# Substitutions in a nanobody against a Cuniculiplasma DUF2249 protein

Target, a DUF2249 domain-containing protein from Cuniculiplasma (possibly a single domain): MIEEDYRYISCGGDPLTYLKSAFKAMKIELEPGQEGRMLFMMEKFPYDRNIFSSLANQNAMDITKFEEKDGELTIEMVRNQQN

Starting nanobody: QVQLQESGGGLVQAGDSLRLSCAASGRSLSAYNMGWFRQAPGKEREFVAGIRRIIDFTHYADFVKGRFTISRDNVKNTVYLQMNSLKPEDTAVYYCAAAKTRIALHNPEYYDYWGQGTQVTVSS

Co-folded model of the target and the binder:
């Protein structure tokens, strides 16, 4: 499983644009069928689950875990087997 | 394997700017996620800035926000760290690193190749 920890990194701009880039970067790193995990501070990315699911799907990934706990967000995903 | 060589370090005064370079040989930088790390005496090596392969997606540690800029020139096979508004607490050895396995940017254990480092010293 590839893990990307965004909790301690400054996004430096528009949070949604940063988040879109994070999902694209995860797709680039995953092989088809491989799992990934991203960690965020919820206050930096205050979006509904549907936004995260849409970004994953746009990048050929499906969310397998979405956990909000103690102000932190853990998202796990799998890259679809296609190509 | 890729070989990395940092340059551009030196002694400067608080408020000065400095540009570090990381020249790569043996392999194209375009295949790697690249990072800059630093280590002050008696401290652990810490993440400064990173740039993802393939896309222009950059990351910065909270302490450098707005002062440092990472960039990549694939023609020169070189990564840069532009450091502005330097402070005495920026004093450290700065390392360039490359990750082939594409693991988390900020953790030094996930980087496979390292330069020898370049000293940056910022006096008051």
């Amino acid at each position: 499983m590839i893990e990307e920890d965004y909790r301690y990194i400054s996004c430096g701009g528009d949070p949604l644009t940063y988040l879109k880039s994070a999902f694209k970067a995860m797709k680039i790193e995953l092989e088809p069928g491989q799992e990934g995990r991203m960690l965020f501070m919820m206050e930096k990315f205050p979006y509904d689950r549907n936004i995260f699911s849409s970004l994953a799907n746009q990048n050929a990934m499906d969310i397998t875990k979405f956990e909000e706990k103690d102000g932190e967000l853990t998202i796990e995903m799998v890259r679809n087997q296609q190509n | 394997q890729v070989q990395l060589q940092e340059s551009g370090g030196g002694l400067v005064q608080a408020g000065d700017s400095l540009r570090l370079s990381c020249a790569a040989s043996g392999r194209s930088l375009s295949a790697y996620n690249m990072g800059w790390f630093r280590q002050a005496p008696g401290k652990e090596r810490e993440f400064v800035a990173g740039i993802r392969r393939i896309i222009d997606f950059t990351h910065y540690a909270d302490f450098v926000k707005g002062r440092f800029t990472i960039s990549r020139d694939n023609v020169k096979n070189t990564v840069y760290l532009q450091m502005n508004s330097l402070k005495p607490e920026d004093t450290a050895v700065y390392y360039c690193a490359a990750a082939k396995t594409r693991i988390a940017l900020h953790n030094p254990e996930y980087y496979d190749y390292w330069g020898q480092g370049t000293q940056v010293t910022v006096s008051s």

The site comprised a target strand (Glu3 to Asp5), the following loop (Tyr6 to Gly13) and a helical face (Thr17 to Glu29). The binder approached mainly through CDR2, aided by CDR1, CDR3 and the framework. Numbering is sequential along each chain, not by an antibody scheme. All structures and outcomes were computed, and none was measured. Each trial was compared with the parent, the best design up to that point.

## Trial 1: Asn33Ser and Arg102Ser

The sequence containing Asn33Ser and Arg102Ser was predicted to bind far more loosely. In CDR1, Asn33 had hydrogen-bonded to target Glu29, which a shorter serine might not reach; Arg102 in CDR3 had no stable contact. No reliable complex emerged to test this explanation.

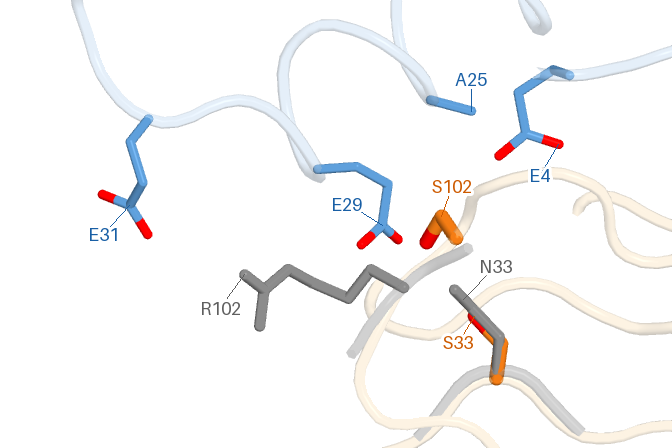
Asn33Ser and Arg102Ser on the parent's pose near target Glu4, Ala25 and Glu29, with old side chains gray, new ones orange and target residues blue. Each close-up shows one of several predicted models, with close polar atoms joined by dashes; the text counts only contacts that most of the models share.

## Trial 2: Phe57Leu and Thr58Val

Under Phe57Leu and Thr58Val, predicted affinity fell. In CDR2, Phe57 had contacted target Tyr6, Tyr18, Ser21, Ala22 and Ala25, whereas the smaller leucine missed Tyr6 and Ala25. Position 58 remained peripheral, and binder Asn33 lost its hydrogen bond.

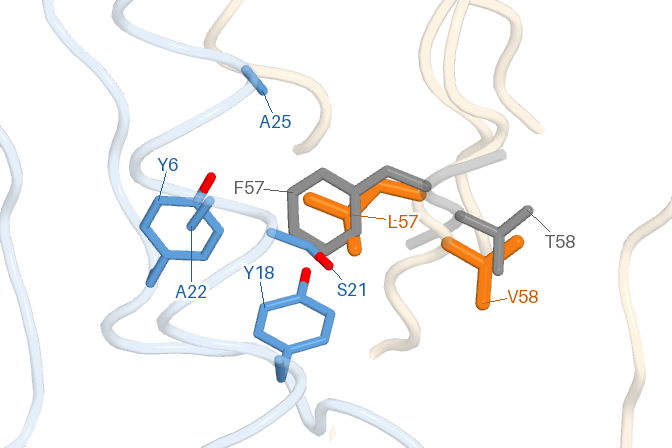
Phe57Leu and Thr58Val with target Tyr6, Tyr18, Ser21, Ala22 and Ala25.

## Trial 3: Ile103Arg and Leu105Ser

Given Ile103Arg and Leu105Ser, the variant was expected to fall far short of the parent. Both original CDR3 residues had only grazed target Glu4, so their contacts did not explain the outcome. The variant could not be placed reliably.

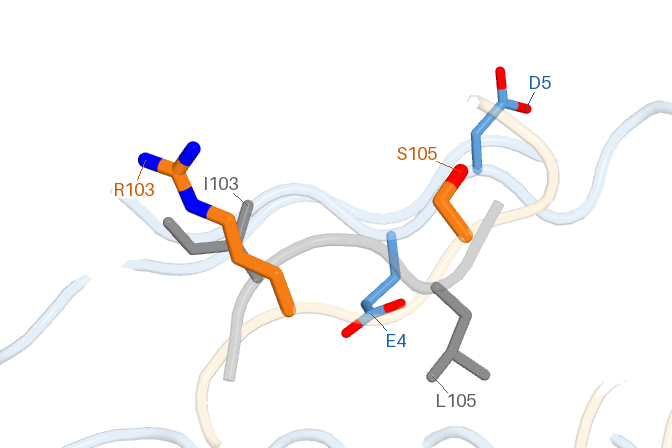
Ile103Arg and Leu105Ser with target Glu4 and Asp5.

## Trial 4: Asn33Gly and Phe57Leu

Carrying Asn33Gly and Phe57Leu, the binder was predicted to attach much less firmly, and its position was uncertain. Glycine removed the amide that had bonded to target Glu29, possibly compounding the reduced packing seen earlier with Leu57.

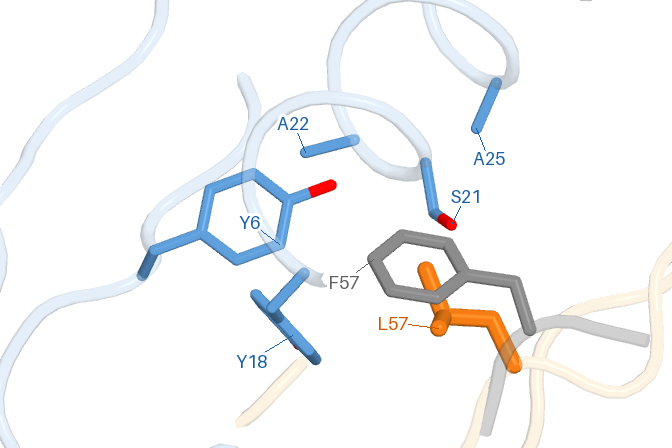
Phe57Leu with target Tyr6, Tyr18, Ser21, Ala22 and Ala25.

## Trial 5: Arg102Glu and His106Arg

The sequence containing Arg102Glu and His106Arg bound far more loosely in the prediction. His106 in CDR3 had rested against target Asp5. In a different pose, Arg106 formed salt bridges with target Glu4 and Glu29, while Glu102 brushed Ile28. The new charge pairs apparently did not compensate for leaving the original arrangement.

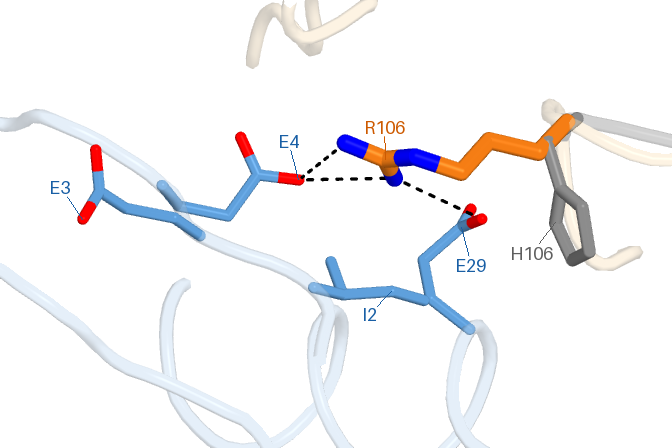
His106Arg with target Ile2, Glu4 and Glu29, the parent overlaid on the new pose.

## Trial 6: Arg52Pro and Leu105Trp

Under Arg52Pro and Leu105Trp, computed affinity dropped sharply, with no dependable pose. Arg52 in CDR2 had formed salt bridges with target Glu4 and Glu29 and a hydrogen bond to Tyr6, none of which a proline side chain can supply. Bulky Trp105 may also have contributed.

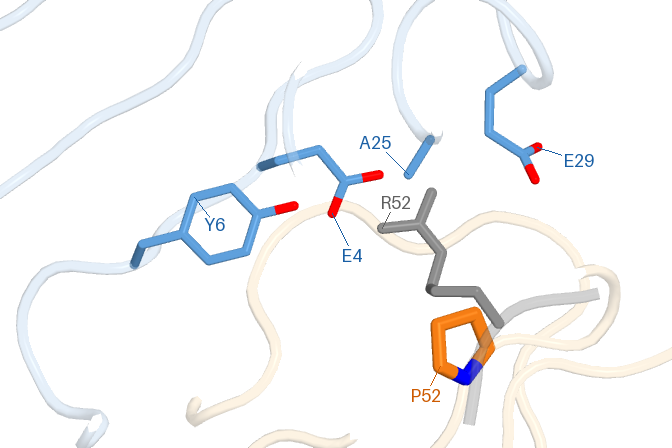
Arg52Pro with target Glu4, Tyr6, Ala25 and Glu29.

## Trial 7: Arg102Lys and Leu105Ile

Given Arg102Lys and Leu105Ile, the variant was expected to bind less well than the parent. Lys102 gained packing against target Ile2 and Glu29, while position 105 lost its faint contact with Glu4. Binder Asn33, Ile55 and Phe57 lost contacts with target Glu29, Ile28 and Ala25, respectively, perhaps outweighing the gain.

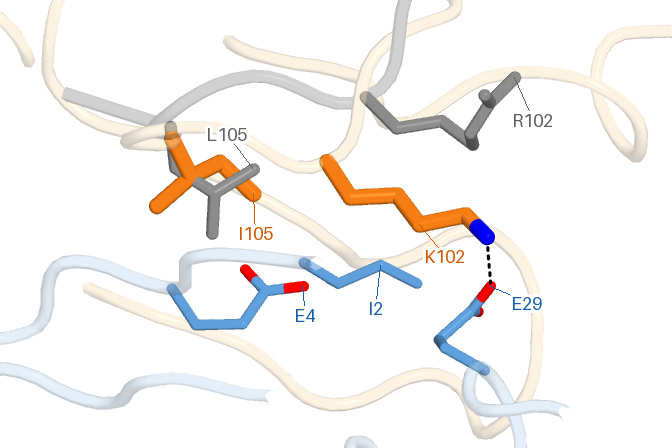
Arg102Lys and Leu105Ile with target Ile2, Glu4 and Glu29, the parent overlaid on the new pose.

## Trial 8: Arg53Asn and Arg102Ile

Carrying Arg53Asn and Arg102Ile, the binder was predicted to attach far less firmly and had no well-defined pose. Arg53 in CDR2 had bonded to the backbone of target Ile28 and paired with Glu29. Short, neutral asparagine probably could not do both.

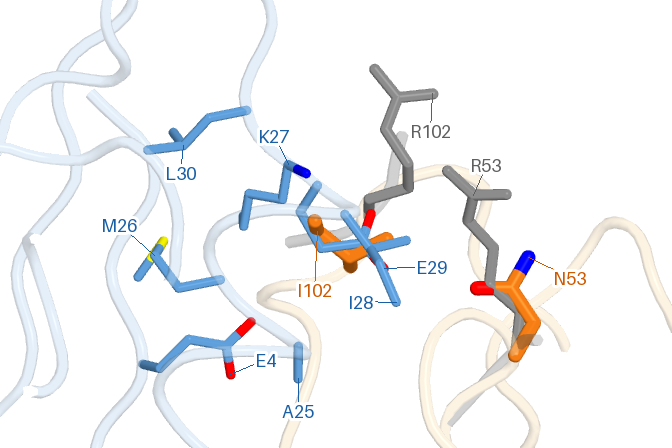
Arg53Asn and Arg102Ile on the parent's pose near target Glu4, Ile28 and Glu29.

## Trial 9: Arg53Thr and Phe57Ala

The sequence containing Arg53Thr and Phe57Ala was predicted to bind much more loosely, without a credible complex. The substitutions removed both the charge facing target Glu29 and the ring lying against Tyr6 and the helix. Either loss might have sufficed.

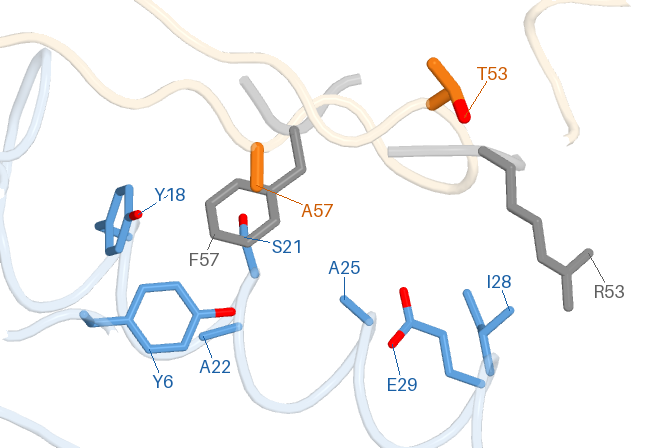
Arg53Thr and Phe57Ala with target Tyr6, Tyr18, Ile28 and Glu29.

## Trial 10: His59Ile and His106Lys

Under His59Ile and His106Lys, predicted affinity fell steeply and the pose became unreliable. His59 in CDR2 had packed against target Tyr6 and Ile9 and hydrogen-bonded to Tyr18, a bond unavailable to isoleucine. Lys106 offered a positive charge near target Asp5 but did not rescue the pair.

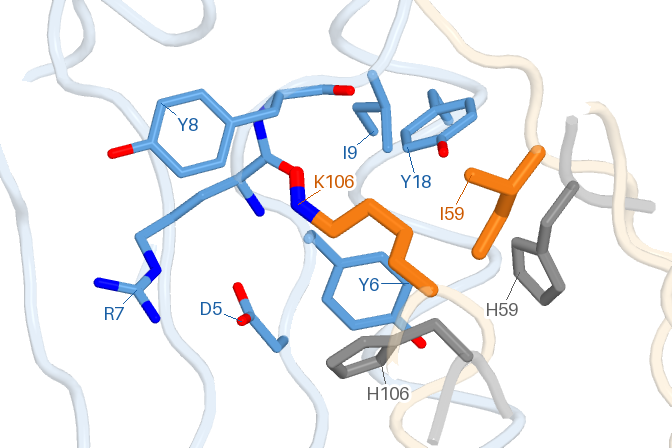
His59Ile and His106Lys with target Asp5, Tyr6, Ile9 and Tyr18.

## Trial 11: Ile54Leu and Arg102Asn

Given Ile54Leu and Arg102Asn, the variant was expected to trail the parent. Asn102 gained a hydrogen bond to target Glu4, but Leu54 in CDR2 only skimmed Ile28, where isoleucine had packed. Binder Asn33, Ile55 and Asp62 also lost contacts, suggesting a poorer overall fit.

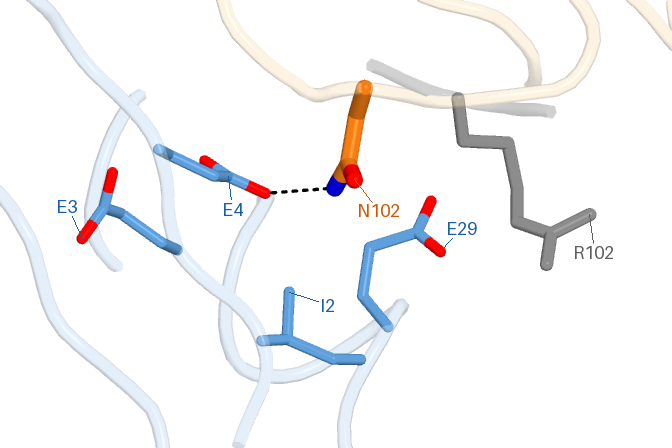
Arg102Asn with target Ile2, Glu4 and Glu29, the parent overlaid on the new pose.

## Trial 12: Phe57Val and Arg102Leu

Carrying Phe57Val and Arg102Leu, the binder was predicted to attach more firmly. The pose shifted, with compact Val57 against target Thr17, Tyr18 and Ser21. Unlike the arginine, Leu102 engaged the helix, packing against Ala25, Ile28 and Glu29 and forming a backbone hydrogen bond to Glu29.

Binder Arg52 gained packing with Tyr18, and Ile54 left Ile28 for a backbone bond to Ser21. Binder Asn33 and Arg53 lost their bonds to the Glu29 side chain, which were thus dispensable in this pose. Neither substitution could be credited alone, and both passed into the new parent.

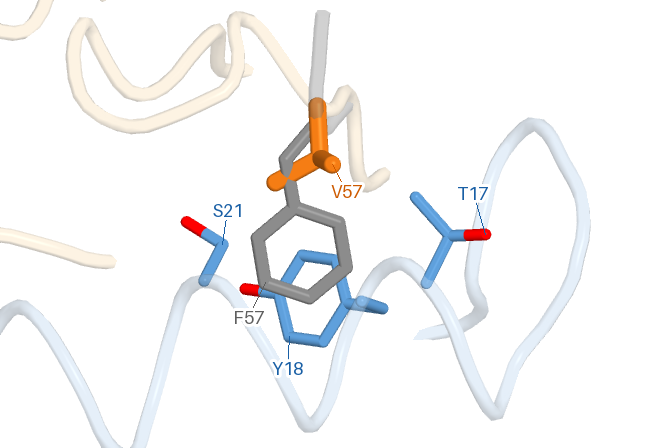
Phe57Val with target Thr17, Tyr18 and Ser21, the parent overlaid on the new pose.

## Trial 13: Ile54Thr and Leu105Lys

The sequence containing Ile54Thr and Leu105Lys was predicted to bind far more loosely. Ile54 had held target Ser21 and Lys24, but Thr54 made no lasting contact. Position 105 exchanged packing on Tyr6 for a glancing contact with Glu3, and binder Ile55 lost Lys20 and Ser21. Polar side chains appeared poorly suited to these packing roles.

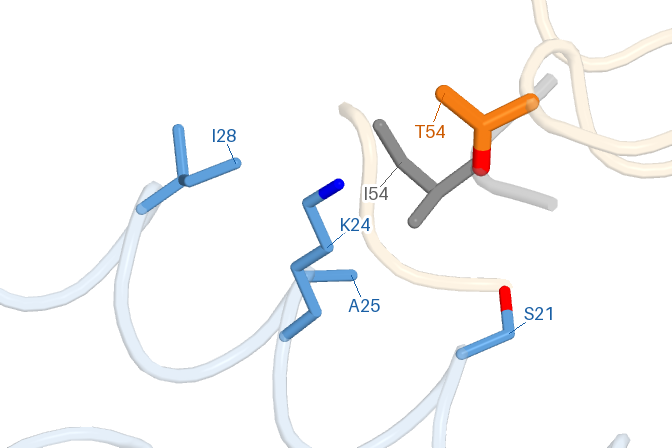
Ile54Thr with target Ser21, Lys24, Ala25 and Ile28.

## Trial 14: Thr58Pro and Asn107Ser

Under Thr58Pro and Asn107Ser, computed affinity declined greatly, leaving no trustworthy pose. Thr58 had shared a backbone hydrogen bond with target Gly12, which proline, with its rigid ring and missing amide hydrogen, could have disrupted. Asn107 in CDR3 had no stable contact.

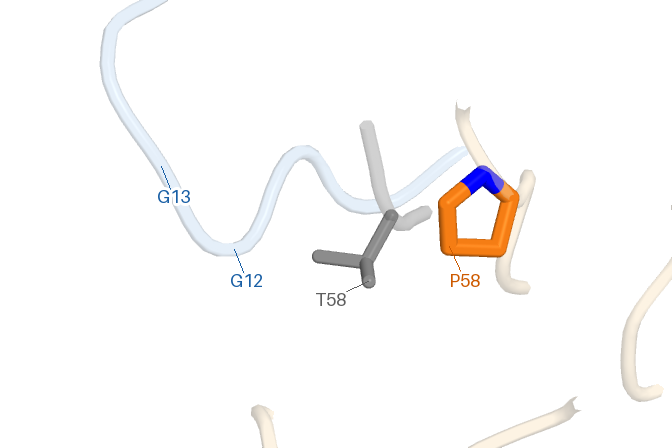
Thr58Pro with target Gly12 and Gly13.

## Trial 15: Thr58Ala and Thr101Ile

Given Thr58Ala and Thr101Ile, the variant was expected to fall well below the parent, and its placement was uncertain. Alanine could in principle retain the backbone bond to target Gly12, and Thr101 in CDR3 had only brushed Glu29, so the contacts left this outcome unexplained.

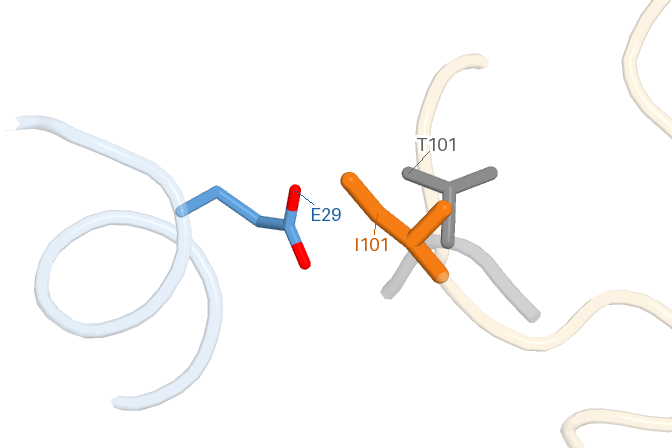
Thr101Ile on the parent's pose near target Glu29.

## Trial 16: Leu102Ser and Leu105Pro

Carrying Leu102Ser and Leu105Pro, the binder was predicted to attach more firmly. Ser102 gave up the leucine's packing but kept the backbone bond to target Glu29. Pro105 still lay against Tyr6 and may have stiffened CDR3. Binder Arg52 lost its salt bridge to Glu4 but gained packing with Tyr6 and a hydrogen bond to Ser21, while Ile54 reached Ala25. Both substitutions were retained, their separate effects unresolved.

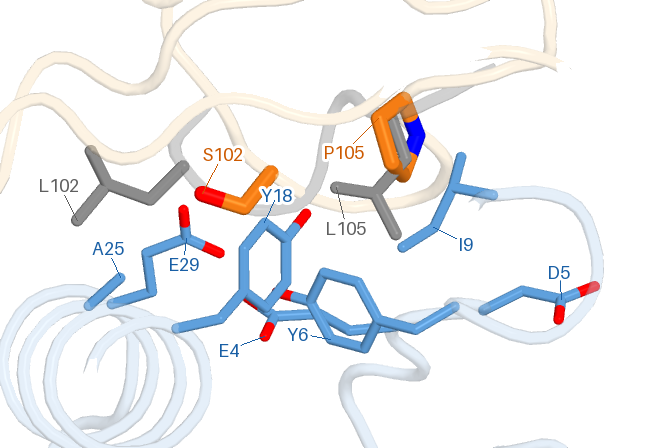
Leu102Ser and Leu105Pro with target Tyr6, Ala25 and Glu29, the parent overlaid on the new pose.

## Final design and preferences of the target

The best design combined Phe57Val, Arg102Ser and Leu105Pro. Its interface was modelled with confidence, and it was predicted to bind far better than the starting nanobody.

Final sequence: QVQLQESGGGLVQAGDSLRLSCAASGRSLSAYNMGWFRQAPGKEREFVAGIRRIIDVTHYADFVKGRFTISRDNVKNTVYLQMNSLKPEDTAVYYCAAAKTSIAPHNPEYYDYWGQGTQVTVSS

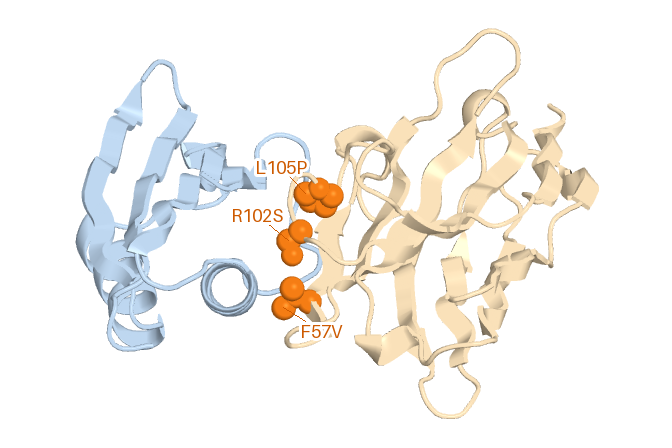
The final complex, with the target pale blue, the binder pale orange and side chains differing from the start as orange spheres.

The predictions favored aliphatic side chains on the target helix between Thr17 and Ala25, supplied by binder Ile54, Ile55 and Val57. Around target Tyr6 and Tyr18, they favored residues that both pack and hydrogen-bond, namely Arg52 and His59. Binder Phe47 covered Ile9, Pro105 rested on Tyr6, His106 lay against Asp5 and Tyr8, and acidic Asp62 engaged Ser10 and Lys44.

Backbone hydrogen bonds joined binder positions 54, 58, 60, 102 and 103 to target Ser21, Gly12, Ser10, Glu29 and Asp5, respectively. A small serine sufficed at 102 in the final pose.

Since substitutions were always paired, the cautions are tentative. The predictions argued against removing Arg52 or His59, replacing Thr58, making position 54 polar, or adding positive charge at 103, 105 or 106. Despite the target's exposed acidic residues, they favored close packing and backbone pairing over additional salt bridges.